A nanobody against a double-stranded DNA-binding protein from Nitrososphaerota

The target, a double-stranded DNA-binding protein from Nitrososphaerota, or possibly one domain of it: MTEEDKELEILKAKRLREMQKNINEQQKQEDLKAQKLSSPDVPSPREILIKQLGYRGLEVLQNAETQFSNETQLVVIKLAELIQSGEVTETIDGGKLLTLIN

The starting nanobody, numbered sequentially along its chain: QVQLQESGGGLVQAGGSLRLSCAASGNISGALRTGWYRQAPGKEREFVASINSNGNTEYADSVKGRFTISRDNAKNTVYLQMNSLKPEDTAVYYCAVRQLTVRAGLSLYYYWGQGTQVTVSS

Backbone model:
């Protein structure tokens, strides 16, 4: 690998880090905006999931949101999609939910 | 069911590049994360890189800066661009999808491809 290749990779890494920082900041602002403008006629993925939760489900969900916030959010969104499509009809208790997040 | 097909492996000289593809088919509506793992002869399978449904990526330390994972949602295909390849990158590379499935009740399941050989000669 030449010195020019090393310098190019350093510049690419710097640009990628800056892009990621800007994307994260933009996502935070969009999340805040969506939270403020959310419609009560359209339930959020979290609200959809909560309606399907059973014994200790909400307790497990809240704990997972604190400890594994990014992974939990992905699972919540995907579970809500499956619930709305009718593919998931079972009640999701806390034990089951824990297996889906981990 | 989900089926995964890897392609793009082969023989390459050290310092060279390869691009692996993982094409997914079947019911992928529950997919949370797609990743690449590799296994060299006599060694345990190890994590290489992954990309989640939101586009966030993760890399093993040994490949950071040299490998890039990306996704083409229209083709249901995940790519691993491998640059600056070293002999120690020689392995069978497996694609895996971590997915919520309802096949036998709601569960979290990993689907694996058959693997593609990458050989890096010095």
């Amino acid at each position: 690998m030449t010195e020019e290749d090393k310098e190019l990779e350093i510049l690419k890494a710097k640009r990628l880090r800056e892009m990621q920082k800007n994307i994260n900041e933009q996502q935070k602002q969009e999340d805040l905006k969506a939270q403020k403008l959310s419609s009560p006629d359209v339930p959020s993925p979290r609200e959809i999931l909560i309606k399907q939760l059973g014994y200790r489900g909400l307790e497990v969900l809240q704990n997972a949101e604190t400890q594994f916030s990014n992974e939990t959010q992905l699972v919540v969104i995907k579970l809500a999609e499956l619930i709305q499509s009718g593919e998931v009809t079972e009640t999701i208790d806390g034990g089951k939910l824990l297996t889906l997040i981990n | 069911q989900v089926q995964l097909q890897e392609s793009g492996g082969g023989l390459v000289q050290a310092g060279g590049s390869l691009r692996l593809s993982c094409a997914a088919s079947g019911n992928i509506s529950g997919a949370l994360r797609t990743g690449w793992y590799r296994q060299a002869p006599g060694k345990e399978r190890e994590f290489v890189a992954s990309i989640n449904s939101n586009g966030n990526t993760e890399y093993a330390d040994s490949v950071k800066g040299r490998f890039t994972i990306s996704r083409d949602n229209a083709k249901n295909t995940v790519y691993l661009q491998m640059n600056s390849l070293k002999p120690e990158d020689t392995a069978v590379y497996y694609c895996a999808v971590r997915q919520l499935t309802v096949r036998a009740g709601l569960s979290l399941y990993y689907y694996w491809g058959q693997g593609t050989q990458v050989t890096v000669s010095s």

All structures and outcomes here are computed predictions that have not been verified by measurement.

Mutant 1. With Asn52Asp, the nanobody likely ranked below the starting design, which remained the incumbent. In CDR2, Asn52 had rested against target Leu74, but the mutant could not be placed reliably. A charge beside that leucine may have been unwelcome in this particular setting.

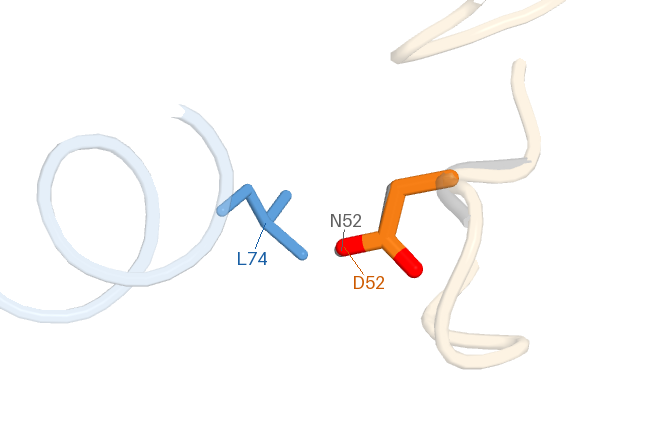
Asn52Asp is overlaid on the earlier pose near target Leu74, with the old side chain gray, the new one orange and target residues blue. These views use one predicted model apiece and draw its polar contacts as dashes; the description keeps to bonds found in a majority of the models.

Mutant 2. Basically, Ser29Asp pushed predicted binding neither way, and it was not kept. Although the pose shifted, this CDR1 position retained its hydrogen bond to target Lys78. The bond came from the binder's backbone, which probably made the side chain matter little.

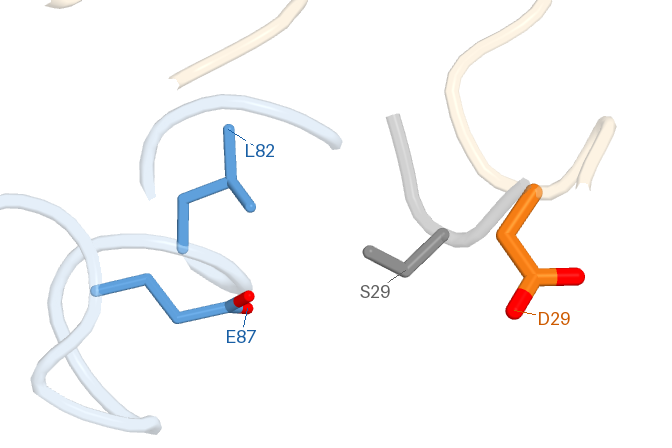
Ser29Asp is shown with target Leu82 and Glu87.

Mutant 3. In comparison to the incumbent, the binder carrying Arg33His + Leu106Trp showed a loss of predicted affinity and was dropped. Arg33 in CDR1 had formed a salt bridge with target Glu71, while Leu106 in CDR3 had nestled among target Leu79, Val88, Ile92 and Leu100. No dependable pose emerged. Tryptophan may have overfilled that hydrophobic site, though the swaps were not separated.

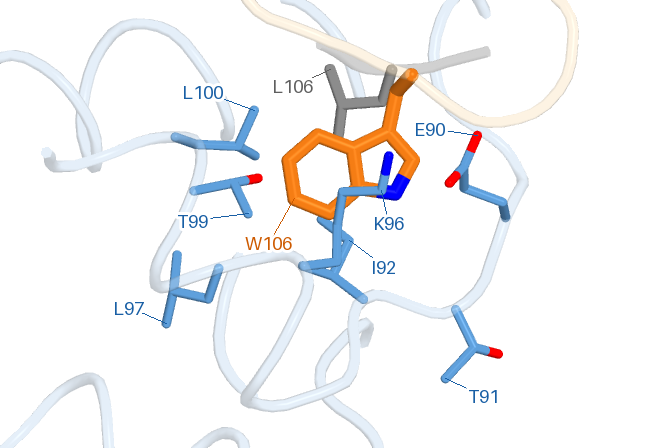
Leu106Trp is overlaid on the earlier pose near target Ile92, Lys96 and Leu100.

Mutant 4. When Ser53Phe was made, predicted binding went up sharply, giving a new incumbent. Ser53 in CDR2 had only grazed target Leu74, whereas phenylalanine lay against Leu74, Ile77 and Lys78. The ring probably buried nonpolar helix surface that serine could not reach. Binder Leu106 also gained packing against target Lys96.

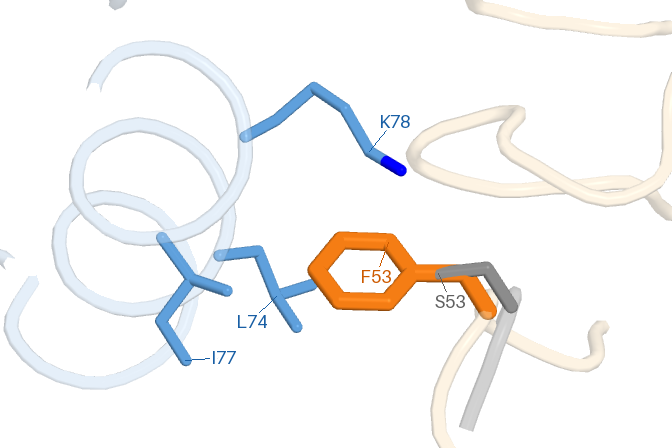
Ser53Phe is shown with target Leu74, Ile77 and Lys78, the old binder overlaid on the new pose.

Mutant 5. The thing to know about Leu100Trp + Ser107Tyr is that it greatly weakened the predicted interaction and was discarded. In CDR3, the binder's Leu100 had packed against target Lys78, Leu79 and Leu100, and Ser107 had brushed that last residue. The mutant had no trustworthy pose, perhaps because one or both aromatic rings crowded a close fit.

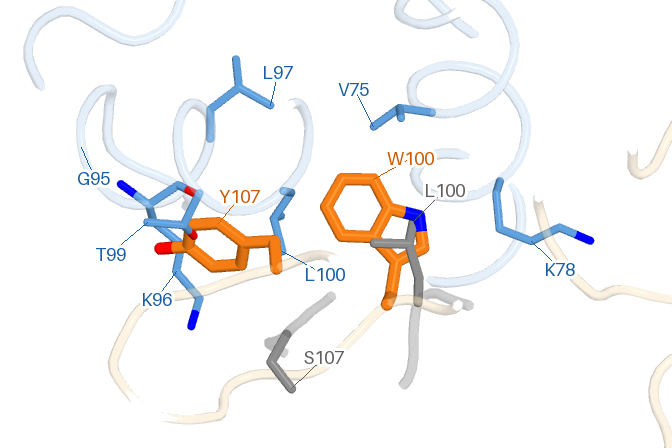
Leu100Trp + Ser107Tyr is overlaid on the earlier pose near target Lys78, Lys96 and Leu100.

Mutant 6. With Leu32Met + Arg33Tyr swapped in, the nanobody ended up a much weaker predicted binder, so the incumbent stayed. Leu32 in CDR1 had covered target Leu74, Val75 and Lys78, beside Arg33's bridge to Glu71. No reliable pose was found. Flexible methionine may have fitted the helix less snugly, or tyrosine may have intruded.

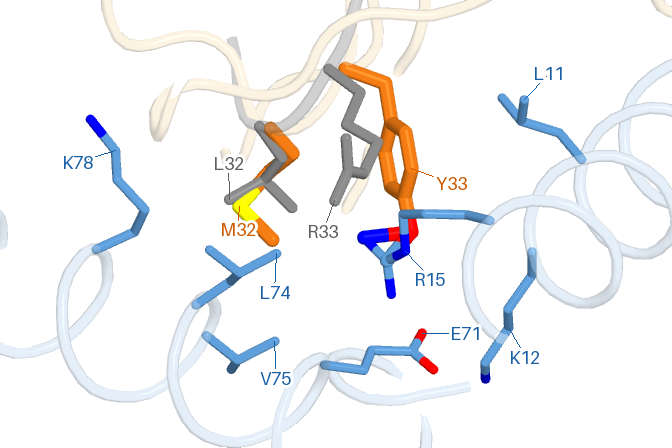
Leu32Met + Arg33Tyr is shown with target Glu71, Leu74, Val75 and Lys78.

Mutant 7. With Phe53Val + Leu100Arg, the binder likely ranked far below the incumbent and was set aside. Its placement was uncertain, but either swap could have hurt. Valine offered less surface than phenylalanine to target Leu74 and Ile77, and arginine brought positive charge where leucine had met target Lys78 and Leu79.

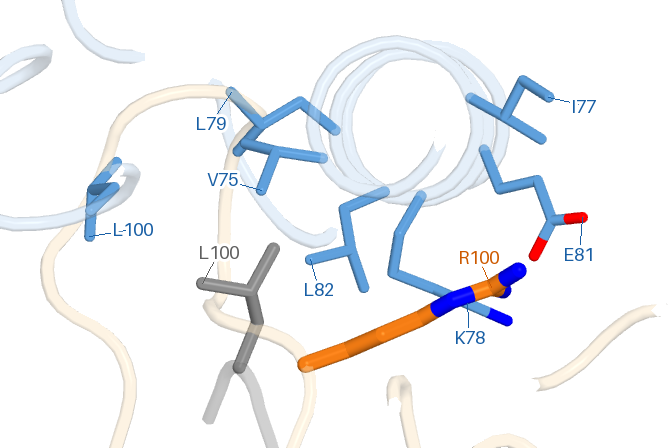
Leu100Arg is overlaid on the earlier pose near target Val75, Lys78 and Leu79.

Mutant 8. Basically, Leu106Arg + Tyr110Leu pushed predicted binding steeply downward and was not kept. Leu106 had occupied the hydrophobic site around target Val88 and Ile92, while Tyr110 in CDR3 had only skimmed target Asn102. The mutant lacked a credible pose. Burying a charge at 106 seemed the likelier cause, though it was not tested alone.

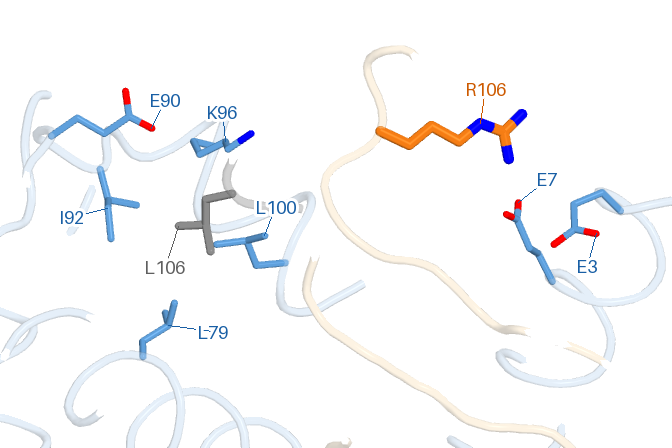
Leu106Arg is overlaid on the earlier pose near target Leu79, Ile92 and Leu100.

Mutant 9. In comparison to the incumbent, the binder carrying Arg33Leu showed essentially no change in predicted affinity and was not adopted. The salt bridge to target Glu71 vanished, leucine made no lasting contact, and the pose shifted. The bridge was apparently dispensable, perhaps because pairing charges barely repaid the cost of stripping away their water.

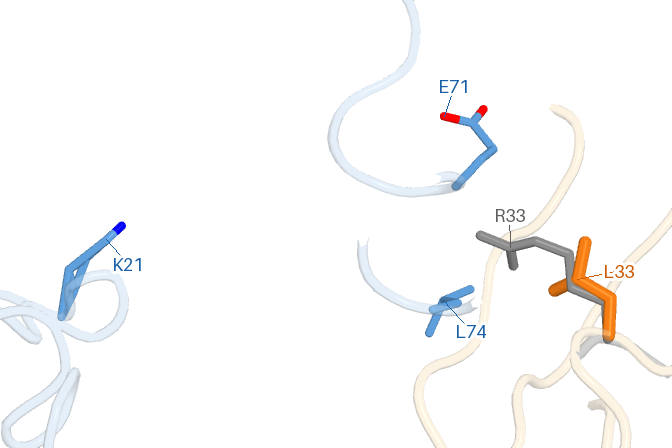
Arg33Leu is shown with target Glu71 and Leu74.

Mutant 10. When Ile28Thr + Leu108Ser was made, predicted binding went up, and this became the incumbent. Neither residue at CDR1 position 28 touched the target steadily, and Ser108 in CDR3 met target Leu100 as leucine had. The pose shifted, adding hydrogen bonds from binder Ser29 to target Lys78 and from binder Arg98 to the backbone of target Leu100. The binder's own Leu100 reached target Leu82, while its Leu106 stopped packing against Lys96. The benefit seemed indirect and could not be assigned to either swap.

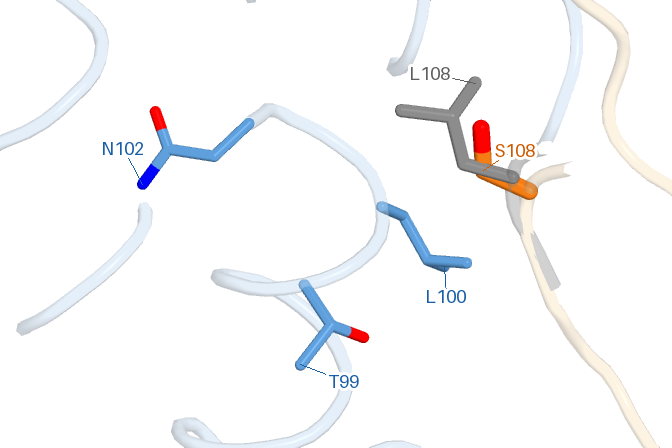
Leu108Ser is shown with target Thr99, Leu100 and Asn102.

Mutant 11. The thing to know about Phe53Tyr + Val102Lys is that it severely weakened the predicted interaction and was dropped. Tyrosine kept phenylalanine's contacts. In CDR3, lysine traded valine's packing on target Glu87 for a hydrogen bond to that residue's backbone and a salt bridge with Glu90. Meanwhile, binder Leu106 lost its backbone hydrogen bond to Glu90. The contacts did not readily explain so large a fall.

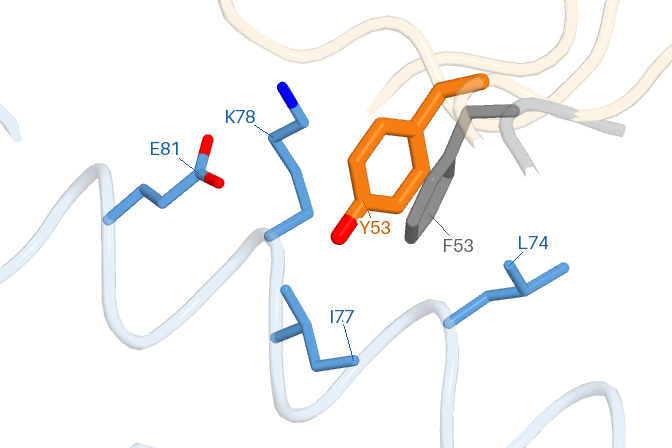
Phe53Tyr is shown with target Leu74, Ile77, Lys78 and Glu81.

Mutant 12. With Arg33Asp + Leu106Phe swapped in, the nanobody ended up a far weaker predicted binder, and the incumbent stood. No convincing pose remained. Aspartate may have repelled target Glu71, and phenylalanine's rigid ring may have fitted poorly among target Leu79, Val88 and Ile92.

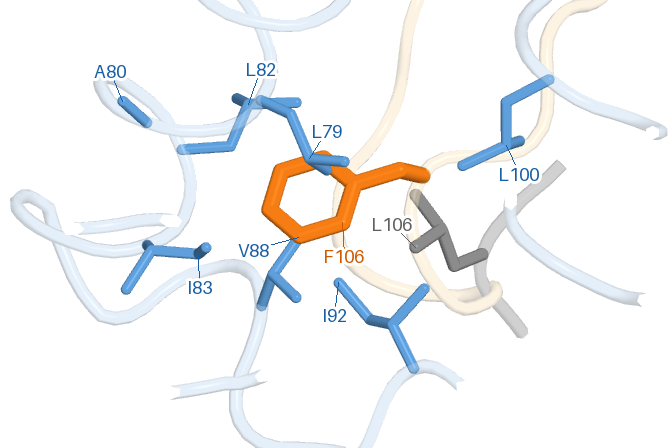
Leu106Phe is overlaid on the earlier pose near target Leu79, Val88, Ile92 and Leu100.

Mutant 13. With Leu32Val + Ser108Asp, the binder likely ranked far below the incumbent and was discarded. The shorter valine kept target Leu74 and Lys78 but lost Val75. Aspartate only grazed target Thr99 and Leu100, where serine had packed against the latter, and the binder's Leu100 also lost that partner. Thinner packing at both sites plausibly explained the decline.

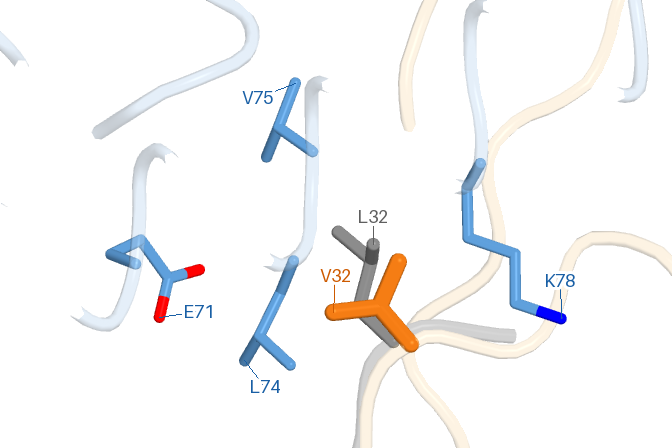
Leu32Val is shown with target Leu74, Val75 and Lys78.

Mutant 14. Basically, Leu32Gly + Arg33Lys pushed predicted binding far downward and was not retained. The mutant could not be positioned reliably. Lysine preserved the positive charge near target Glu71, so suspicion fell mainly on glycine, which had no side chain to cover Leu74 and Val75.

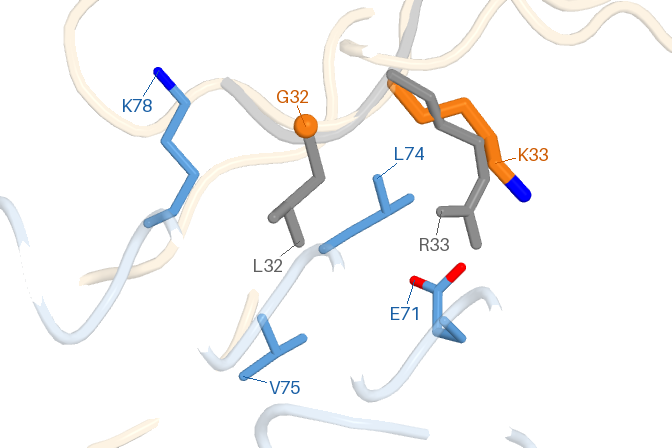
Leu32Gly + Arg33Lys is overlaid on the earlier pose near target Glu71, Leu74 and Val75.

Mutant 15. In comparison to the incumbent, the binder carrying Arg98Trp + Ser108Asp showed a large loss of predicted affinity and was set aside. Arg98 in CDR3 had hydrogen-bonded to the backbone of target Leu100 and Asn102, and Ser108 had rested on target Leu100. No dependable pose emerged. Tryptophan probably could not reproduce those bonds, though aspartate may also have contributed.

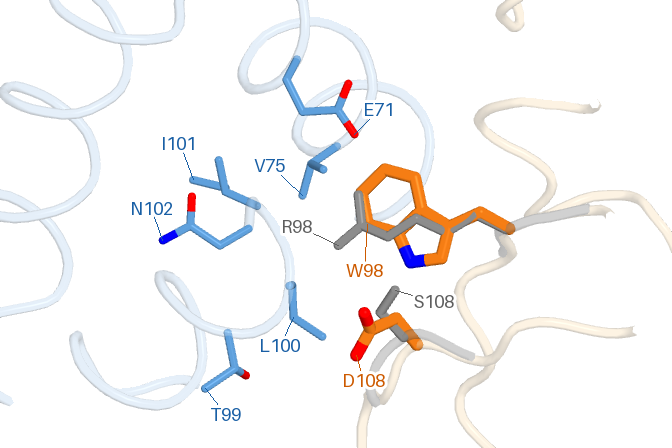
Arg98Trp + Ser108Asp is overlaid on the earlier pose near target Glu71, Leu100 and Asn102.

Mutant 16. When Arg33Gly + Arg98Pro was made, predicted binding went down sharply, leaving the incumbent in place. The mutant had no trustworthy pose. Since Arg33 had proved replaceable, the loss of Arg98's bonds to the target backbone seemed more important, although glycine and proline could each have distorted a loop.

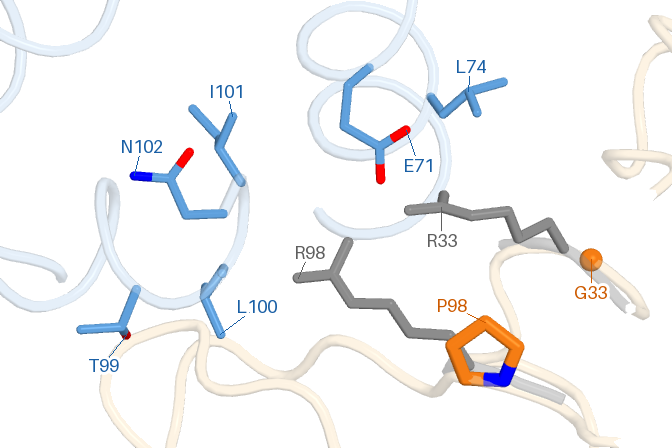
Arg33Gly + Arg98Pro is overlaid on the earlier pose near target Glu71, Leu100 and Asn102.

Mutant 17. The thing to know about Ser107Trp is that it weakened the predicted interaction and was not kept. Serine had brushed target Leu100, and tryptophan merely grazed Lys96 and Leu100. Neighboring binder Leu106 lost its backbone hydrogen bond to target Glu90, suggesting that the extra bulk disturbed CDR3 without adding useful packing.

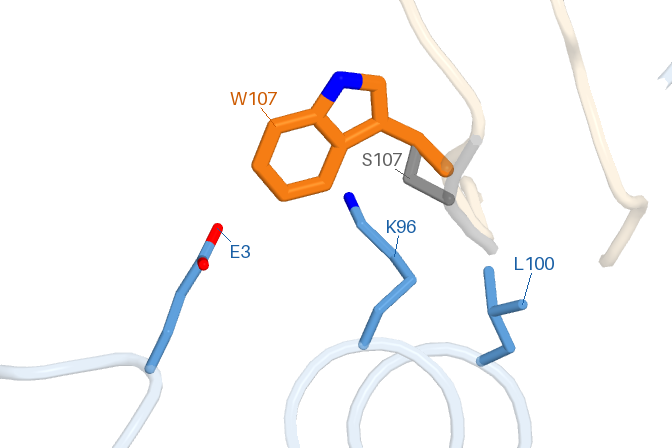
Ser107Trp is shown with target Lys96 and Leu100, the old binder overlaid on the new pose.

Mutant 18. With Asn52Asp + Asn54Leu swapped in, the nanobody ended up a stronger predicted binder and became the incumbent. Asp52 kept asparagine's contact with target Leu74. Asn54 had scarcely reached Leu74, but Leu54 packed against Gln73, Leu74 and Ile77, extending the hydrophobic cover beside binder Phe53. Because Asn52Asp alone had hurt earlier, leucine was the likelier source of the gain, although the background had since changed.

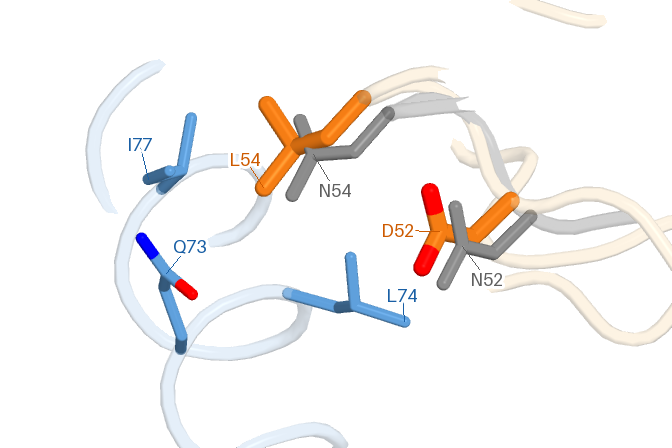
Asn52Asp + Asn54Leu is shown with target Gln73, Leu74 and Ile77.

The best design overall carried Ile28Thr + Asn52Asp + Ser53Phe + Asn54Leu + Leu108Ser. It had a confidently modelled interface and was predicted to bind far better than the starting nanobody.

Its sequence was: QVQLQESGGGLVQAGGSLRLSCAASGNTSGALRTGWYRQAPGKEREFVASIDFLGNTEYADSVKGRFTISRDNAKNTVYLQMNSLKPEDTAVYYCAVRQLTVRAGLSSYYYWGQGTQVTVSS

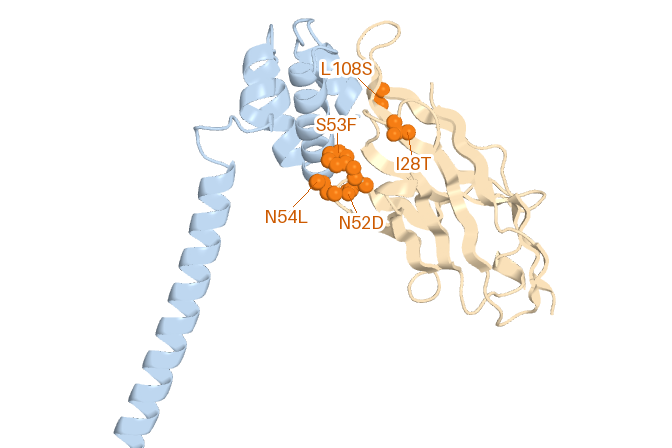
The final complex is shown with the target pale blue, the binder pale orange and the side chains that differ from the start as orange spheres.

The predictions favored well-fitted hydrophobic side chains on two target surfaces. The helix face around Leu74, Val75, Ile77 and Lys78 suited leucine at binder positions 32 and 54 and phenylalanine at 53, the clearest individual gain. The patch formed by target Leu79, Leu82, Val88, Ile92 and Leu100 suited leucine at binder positions 100 and 106, with Val102 resting on target Glu87 nearby.

Among polar contacts, the predictions favored keeping binder Arg98, which in the final design bonded to the backbone of target Leu100 and paired with Glu71. Binder position 29 tolerated aspartate, and the salt bridge from Arg33 was optional. The models argued against shrinking Leu32, putting aromatic rings or positive charge at binder positions 100 and 106, adding bulk at 107, or placing aspartate at 108. Apart from bulk at 107, those warnings came from paired swaps and remained inferences.